Client: The target is a plastocyanin-like domain-containing protein from Sistotremastrum: MPSLTTAYEVLLEVTNDTSDPITVEILREGIVWNSGPVILLRPHEGLTLILEAGSTYKYTFKNTNARVANVKVRSWRDLNLGVMDVFPSTMPSRMPGIGAVTVQPVEGVTINYIHRDVRSCPPS

The starting minibinder is: SELEERIERIIDRIIERVERGLREGKLARIQVPLDKDLGEELIIEVRFPPGGFELKLILVNEEGEFEVFRYRARSIEEIRRILREILRRVLRR

Backbone model:
């Protein structure tokens, strides 16, 4: 009898539904000070991520106000994520500190906001 | 094979997105993770100039972004064939 654990792909549709550009990059473990290549997402542009269902993927979103969000994705179905879901326009310009705010705008997406002004000095 | 089946599933999802971009007249930008631990990914951009499609492939790794392929295609079927060849090479690892 064939296995019922067939792998399949899901889409994460990221749309910049704001008027400001943002960047998206893969969050790499162990590389805190080096940004990998980044994808610029101008207003109204989209990015489609083709992911393995049930696998965990991590990204860093950054906006023009130096806000940084770590976005963790694990989904069994196609998802839509707007930049407004990551950086709401009603959000105060002063965000809470790193790791103090975790939100789940849609099932399968968890966002941790990071201190926006991390001076270039690494922790110890 | 399992690899060929995965490639066809990925291509089907890519083509779904390209077809939507064609209907909207907007760039289709698609990211396929190649290696989660190394942060490797393939970025596929499809634009819709008059008379066809512009396909651009960018390999992303720790060293940077590298445009590795650019082609003017005349049909979705041609895009599918190109993607099949490329995905065989990049997912074989």
């Amino acid at each position: 009898m064939p296995s019922l654990t067939t792998a399949y792909e899901v889409l994460l549709e990221v749309t910049n539904d704001t008027s400001d550009p943002i960047t998206v990059e893969i969050l790499r473990e162990g590389i805190v000070w080096n940004s990998g290549p980044v994808i610029l997402l101008r207003p109204h542009e989209g990015l489609t991520l083709i992911l393995e269902a049930g696998s965990t993927y991590k990204y860093t979103f950054k906006n023009t106000n130096a806000r940084v969000a770590n976005v963790k994705v694990r989904s069994w179905r196609d998802l839509n994520l707007g930049v407004m879901d990551v950086f709401p326009s009603t959000m105060p310009s002063r965000m809470p500190g790193i790791g103090a705010v975790t939100v789940q705008p849609v099932e399968g997406v968890t966002i941790n906001y990071i201190h926006r002004d991390v001076r270039s000095c690494p922790p110890s | 094979s399992e690899l060929e089946e995965r490639i066809e599933r990925i291509i089907d999802r890519i083509i779904e997105r390209v077809e939507r971009g064609l209907r909207e007249g907007k760039l289709a930008r698609i990211q396929v993770p190649l290696d989660k631990d190394l942060g490797e990914e393939l970025i596929i951009e499809v634009r819709f100039p008059p008379g066809g499609f512009e396909l651009k492939l960018i390999l992303v790794n720790e060293e940077g972004e590298f445009e590795v392929f650019r082609y003017r295609a005349r049909s979705i079927e041609e895009i599918r064939r190109i993607l099949r060849e490329i995905l065989r090479r990049v997912l074989r690892r």

Consultant: Every structure and effect on binding here is a computed prediction, presumably a reasonable guess, but not a measurement.

Client: Step 1 is I14D/Q31F/K36S. Binder I14 rests on target I50, Q31 pairs its backbone with target T48 and I50 while touching L49, and K36 meets target Y57 and the T56 backbone. What happens?

Consultant: It ranks far worse, with no reliable binding pose. A charge beside greasy I50 could be costly, but so could either other mutation.

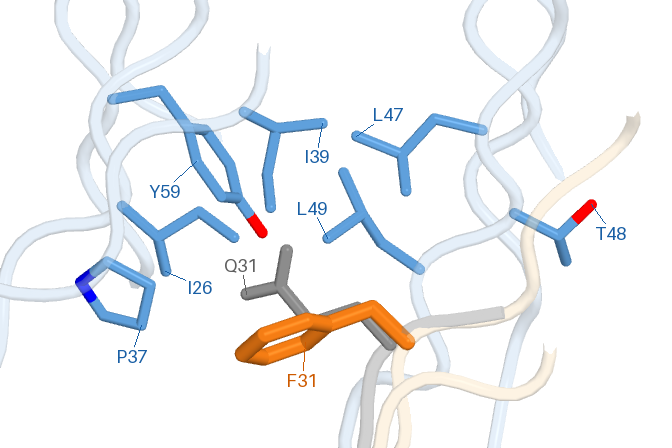
Q31F near target I39, L49 and Y59, with the old side chain gray, the new one orange and target residues blue. Throughout, dashed lines are the polar contacts of just the one model drawn; the description keeps to bonds found in a majority of the models.

Client: What about I14F/N61D? Binder I14 contacts target I50, and N61 has no stable partner.

Consultant: That is a predicted loss. The binder shifts, F14 only grazes target T48, D61 brushes target R28, and binder R9 loses its salt bridge to target E9. The ring may be too bulky for this spot.

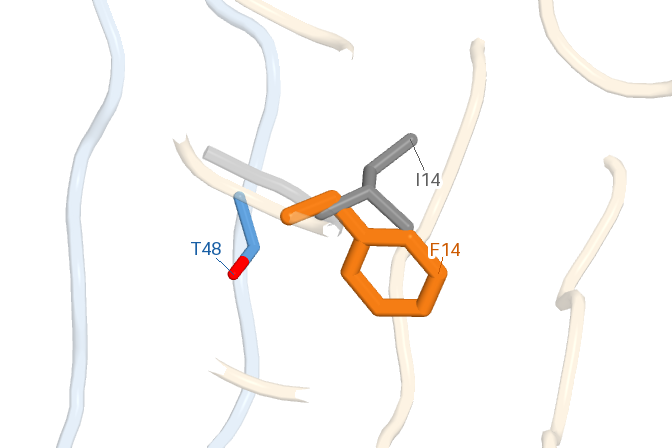
I14F near target T48, with the old binder overlaid on the new pose.

Client: Next is R13I/G39N. On the binder's first helix, R13 salt-bridges target D78, hydrogen-bonds to the E9 backbone and touches L11. The backbone of binder G39 bonds to target R28.

Consultant: This underperforms badly in silico. N39 keeps its bond, while I13 lies against target L11 and I50. Isoleucine cannot replace arginine's polar links, which is the likelier cause.

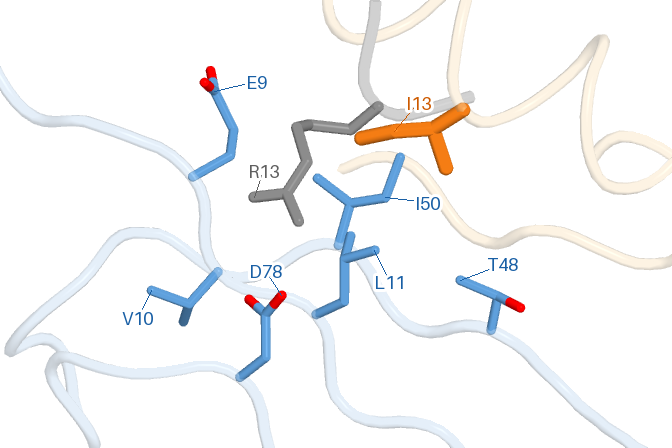
R13I with target E9, L11, I50 and D78.

Client: And I30E/K36L? I30, on the binder's first strand, sits against target T48 and I50, and K36 reaches target T56 and Y57 from a loop.

Consultant: The predicted loss is large. The binder docks differently, and neither new residue holds a contact. Glutamate probably suits the nonpolar I50 surface poorly, and leucine lacks lysine's hydrogen-bonding tip.

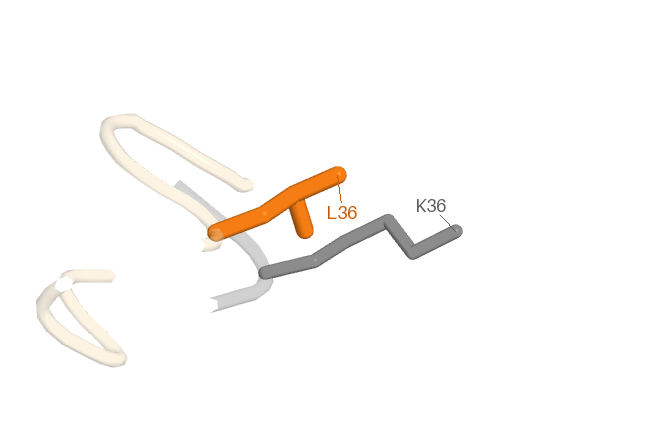
K36L, with the old binder overlaid on the new pose and no target residue close enough to draw.

Client: Step 5 is R9K/L38F. Binder R9 bonds to the backbone of target A7 and salt-bridges E9, while L38 just brushes target R28.

Consultant: It ranks far worse and yields no trustworthy pose. Lysine keeps the charge, so arginine's reach and broader hydrogen bonding may matter, unless F38 is responsible.

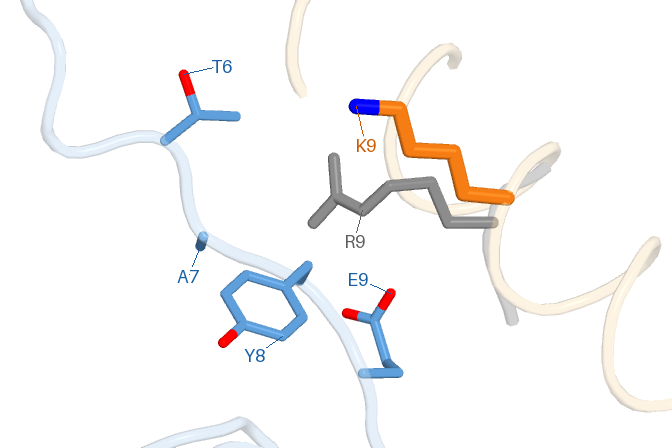
R9K near target A7, Y8 and E9, with the variant overlaid on the earlier pose.

Client: How does R13E/I14V fare? These helix neighbours contact target E9, L11 and D78, and target I50, respectively.

Consultant: It underperforms in silico. The binder adopts another pose, where neither residue stays in contact. Glutamate would plausibly be repelled by target D78, and valine has less reach toward I50.

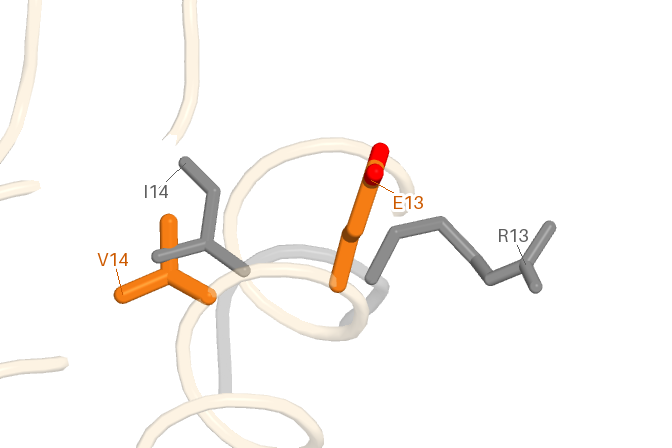
R13E/I14V, with the old binder overlaid on the new pose and no target residue within drawing range.

Client: Then comes P33K/K36L. Binder P33 nestles against target L51 and Y57, and K36 also leans on Y57 while bonding to T56.

Consultant: The result is a large predicted loss, with no dependable pose. A long, charged side chain seems ill suited to proline's hydrophobic seat, though K36L also appears in step 4's loss.

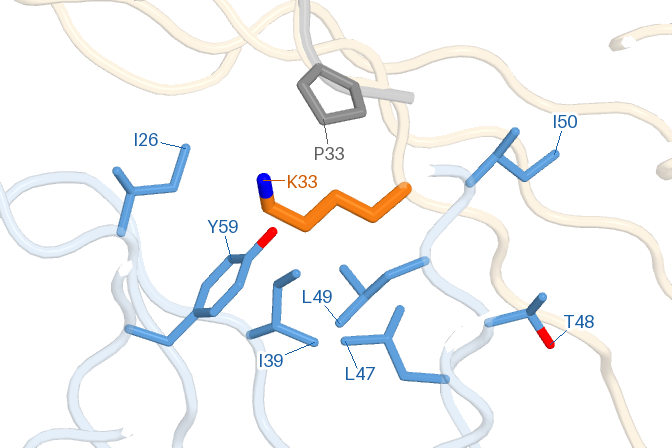
P33K near target I26, L49, I50 and Y59, with the variant overlaid on the earlier pose.

Client: What does R9H/R20I do? Binder R9 and R20 form salt bridges with target E9 and E13, respectively.

Consultant: It ranks worse. H9 touches target Y8 and E9, I20 finds no steady partner, and a shift pulls binder P33 off target L51 and Y57. Those salt bridges may help keep the helix aligned.

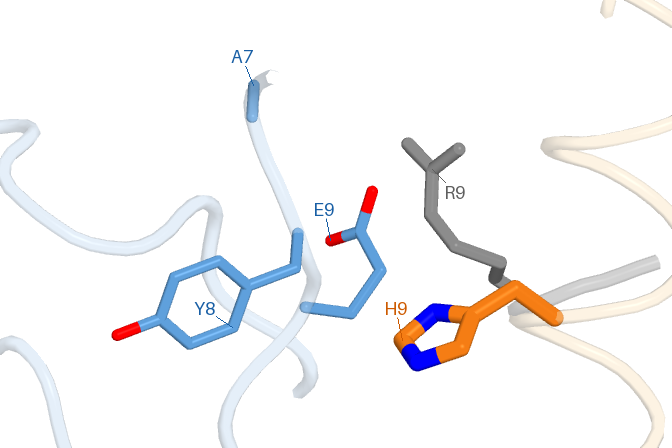
R9H beside target A7, Y8 and E9.

Client: Step 9 is R17M/Q31N/K36V. Binder R17 hydrogen-bonds to target T48, Q31 pairs with the target strand and touches L49, and K36 engages target T56 and Y57.

Consultant: It falls far below the baseline in silico. N31 preserves the strand pairing, M17 touches target L11 and T48, and V36 still meets Y57. The hydrogen bonds from positions 17 and 36 are gone, however, and packing alone apparently does not compensate.

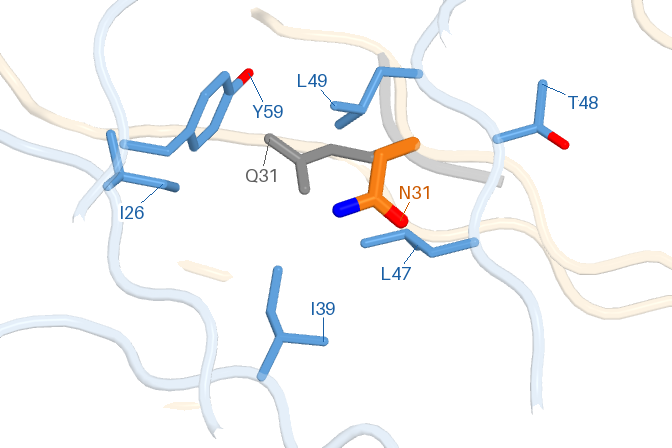
Q31N among target I39, L47, T48 and L49.

Client: What about R13L/Q31R? Binder R13 holds target E9, L11 and D78, and Q31 lies over target L49.

Consultant: This ranks far worse, and no convincing pose emerges. Leucine cannot bridge to D78, and R31 would bring a charge into mostly hydrophobic surroundings. Either could explain it.

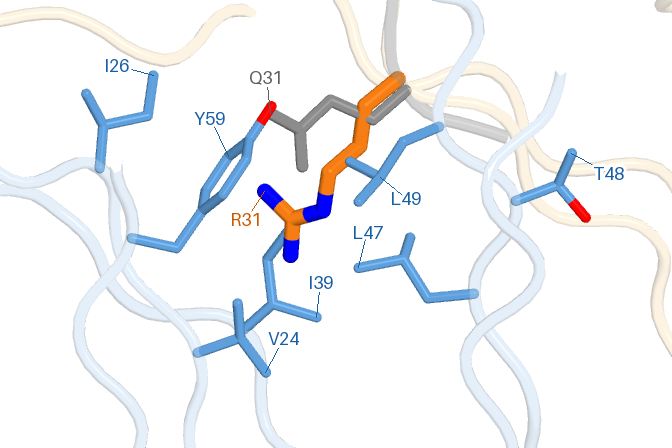
Q31R near target I26, I39, L49 and Y59, with the variant overlaid on the earlier pose.

Client: Next is E5L/Q31H. Binder E5 has no regular target contact, while Q31 touches target L49 and pairs with T48 and I50.

Consultant: It outperforms the baseline in silico, so both mutations carry forward. H31 keeps the pairing and L49 contact and also reaches target I39, which binder I43 releases. A compact, polar ring may fit well here. L5 makes no steady contact, but could help by stabilizing the helix.

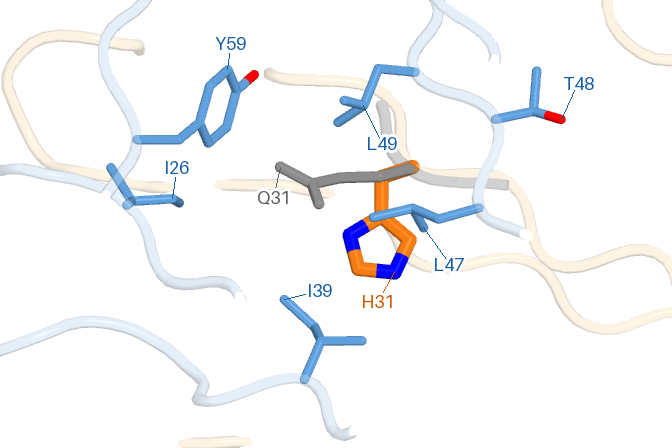
Q31H with target I26, I39, L49 and Y59.

Client: On that baseline, what about R9Y/I10F/R29A? Binder R9 bonds to target A7 and E9, and I10 touches E9. R29 salt-bridges target E45, bonds to the L40 backbone, touches L47 and pairs with T48.

Consultant: The predicted loss is large. Y9 merely rests on E9, F10 disengages, and A29 retains only L47 and T48. The binder shifts, and its R13 loses target D78. Removing charged anchors from both helix and strand probably loosens the fit.

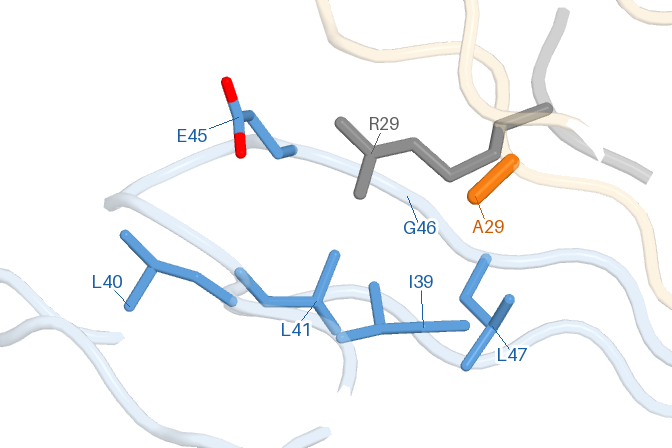
R29A near target L40, E45 and L47.

Client: Step 13 is I44L/E45I/E62S. Binder I44 and E45 are on the second strand, E62 is in a loop, and none consistently touches the target.

Consultant: It ranks better and becomes the baseline. S62 grazes target W33, and the other two remain out of contact. Elsewhere, binder E41 gains a salt bridge to target R28 and binder I43 meets target P37, although binder R29 and E65 each let go of a partner. The benefit may be indirect, through the sheet settling differently.

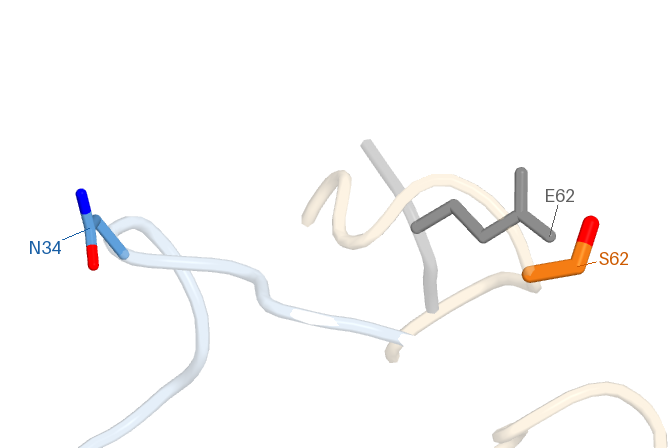
E62S near target N34.

Client: And R29K/L38R? Binder R29 now contacts target I39, E45, G46, L47 and T48, while L38 has no lasting contact.

Consultant: That brings a predicted gain, and both are kept. K29 retains the E45 salt bridge and strand pairing, and restores the bond to target L40's backbone, despite the like charge of target R42 nearby. R38 stays unengaged. Lysine may fit this site better, but its effect is not isolated.

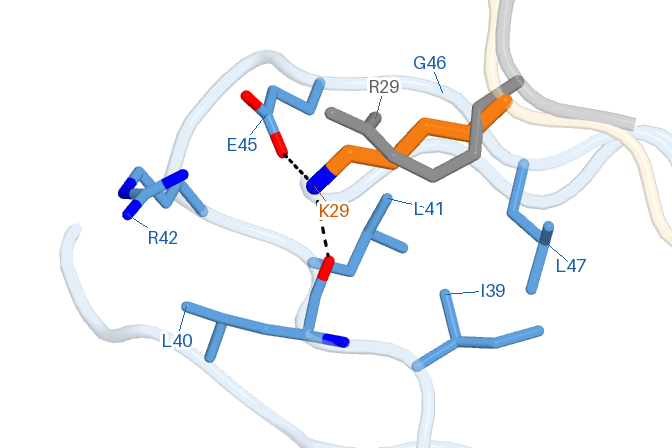
R29K with target L40, R42, E45 and L47.

Client: What follows from K29N/I30S? Binder K29 links to target L40, E45, L47 and T48, and I30 covers target I50.

Consultant: It underperforms by a wide margin in silico. N29 bonds to target G46's backbone but has no salt bridge, and S30 only skims I50 and its neighbours. Strand pairing at 29 survives, suggesting that backbone bonds need side-chain support.

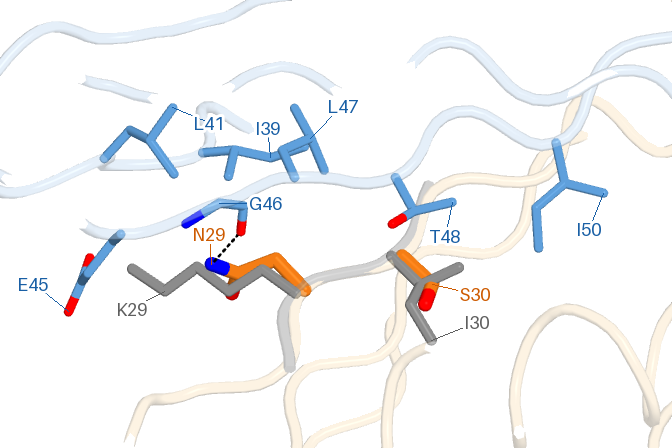
K29N/I30S alongside target E45, G46, L47, T48 and I50.

Client: Step 16 is I30N/K36T/G64M. Binder I30 rests on target I50, K36 holds target T56 and Y57, and G64 brushes target R28 and W33.

Consultant: It ranks far worse. M64 picks up target S35 and G36, but N30 scarcely reaches I50 and T36 loses contact. This fits the earlier losses involving positions 30 and 36, which seem to need hydrophobic bulk and a long polar side chain, respectively.

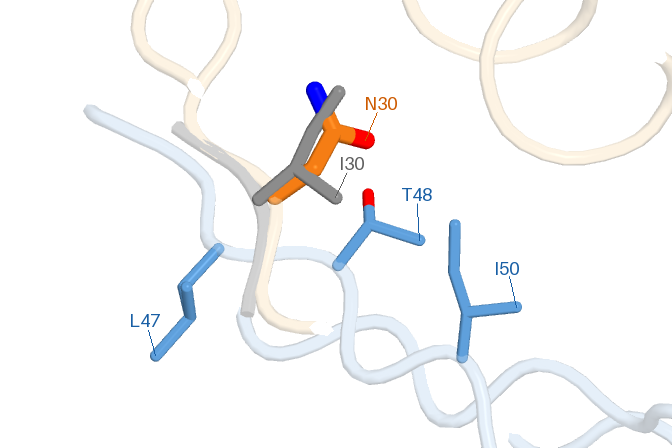
I30N near target L47, T48 and I50.

Client: How about R38K/G39V? Binder R38 has no steady partner, and the G39 backbone bonds to target R28.

Consultant: The ranking is essentially unchanged, so the baseline stays. Neither new residue holds the target, and binder K36 loses its bond to target T56. The R28 and T56 bonds therefore seem dispensable here, so that T56 bond alone may not explain the losses involving K36.

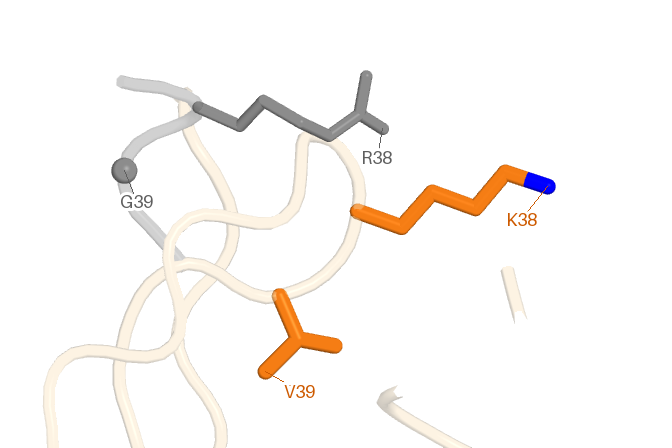
R38K/G39V, with the old binder overlaid on the new pose and no target residue near enough to show.

Client: And K29H/G39W? Binder K29 bonds to target E45 and L40 beside L47 and T48, and G39 bonds to target R28.

Consultant: It is a predicted loss. H29 touches target I39 and L47 and still pairs with T48, but drops the E45 and L40 links. W39 makes no stable contact, and binder K36 leaves target T56 and Y57. Both the missing charge and tryptophan's bulk are plausible causes.

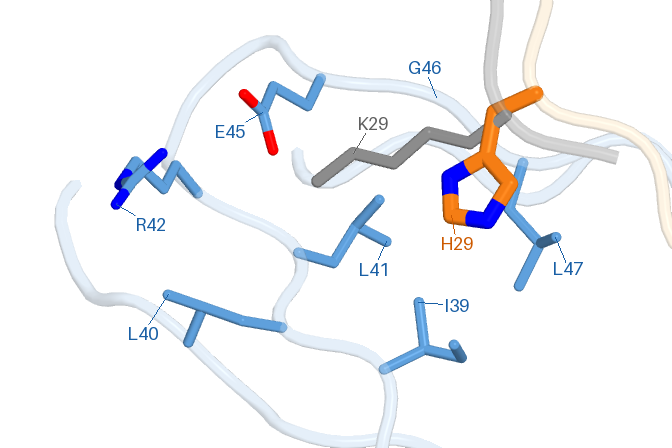
K29H with target I39, L40, E45 and L47.

Client: Which design comes out best overall?

Consultant: The one from step 14, carrying E5L/R29K/Q31H/L38R/I44L/E45I/E62S. It ranks far better than the start, with a confidently predicted interface. Its sequence is: SELELRIERIIDRIIERVERGLREGKLAKIHVPLDKDRGEELILIVRFPPGGFELKLILVNSEGEFEVFRYRARSIEEIRRILREILRRVLRR

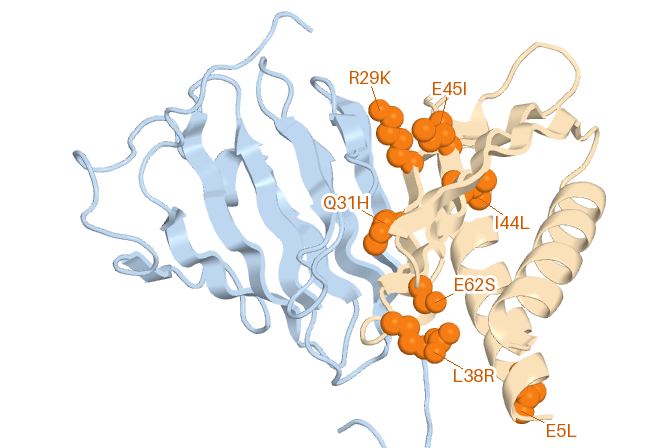
The final complex, with the target pale blue, the binder pale orange and side chains that differ from the start as orange spheres.

Client: So what does this target want from a binder?

Consultant: The predictions favor a binder strand paired with target T48 and I50. Along it, they favor a long positive side chain at 29 for target E45, hydrophobic I30 and V32 against target I50, and P33 against target L51 and Y57. Histidine suits 31, where in the best design it sits among target I26, I39, L49 and Y59 and hydrogen-bonds to Y59.

On the helix, they favor arginines at 9, 13, 17 and 20, facing target E9, D78, T48 and E13, respectively, with I14 on target I50. Binder K36 adds contact with target Y57, and the sheet reaches target R28 through E41 and P37 through I43, V60 and F66.

They disfavor trading those charged anchors for hydrophobic residues, putting polar side chains at 30, resizing I14 or replacing K36. Phenylalanine, asparagine and arginine at 31 also appear only in large predicted losses. Since every step combines mutations, these preferences remain inferences for any single position.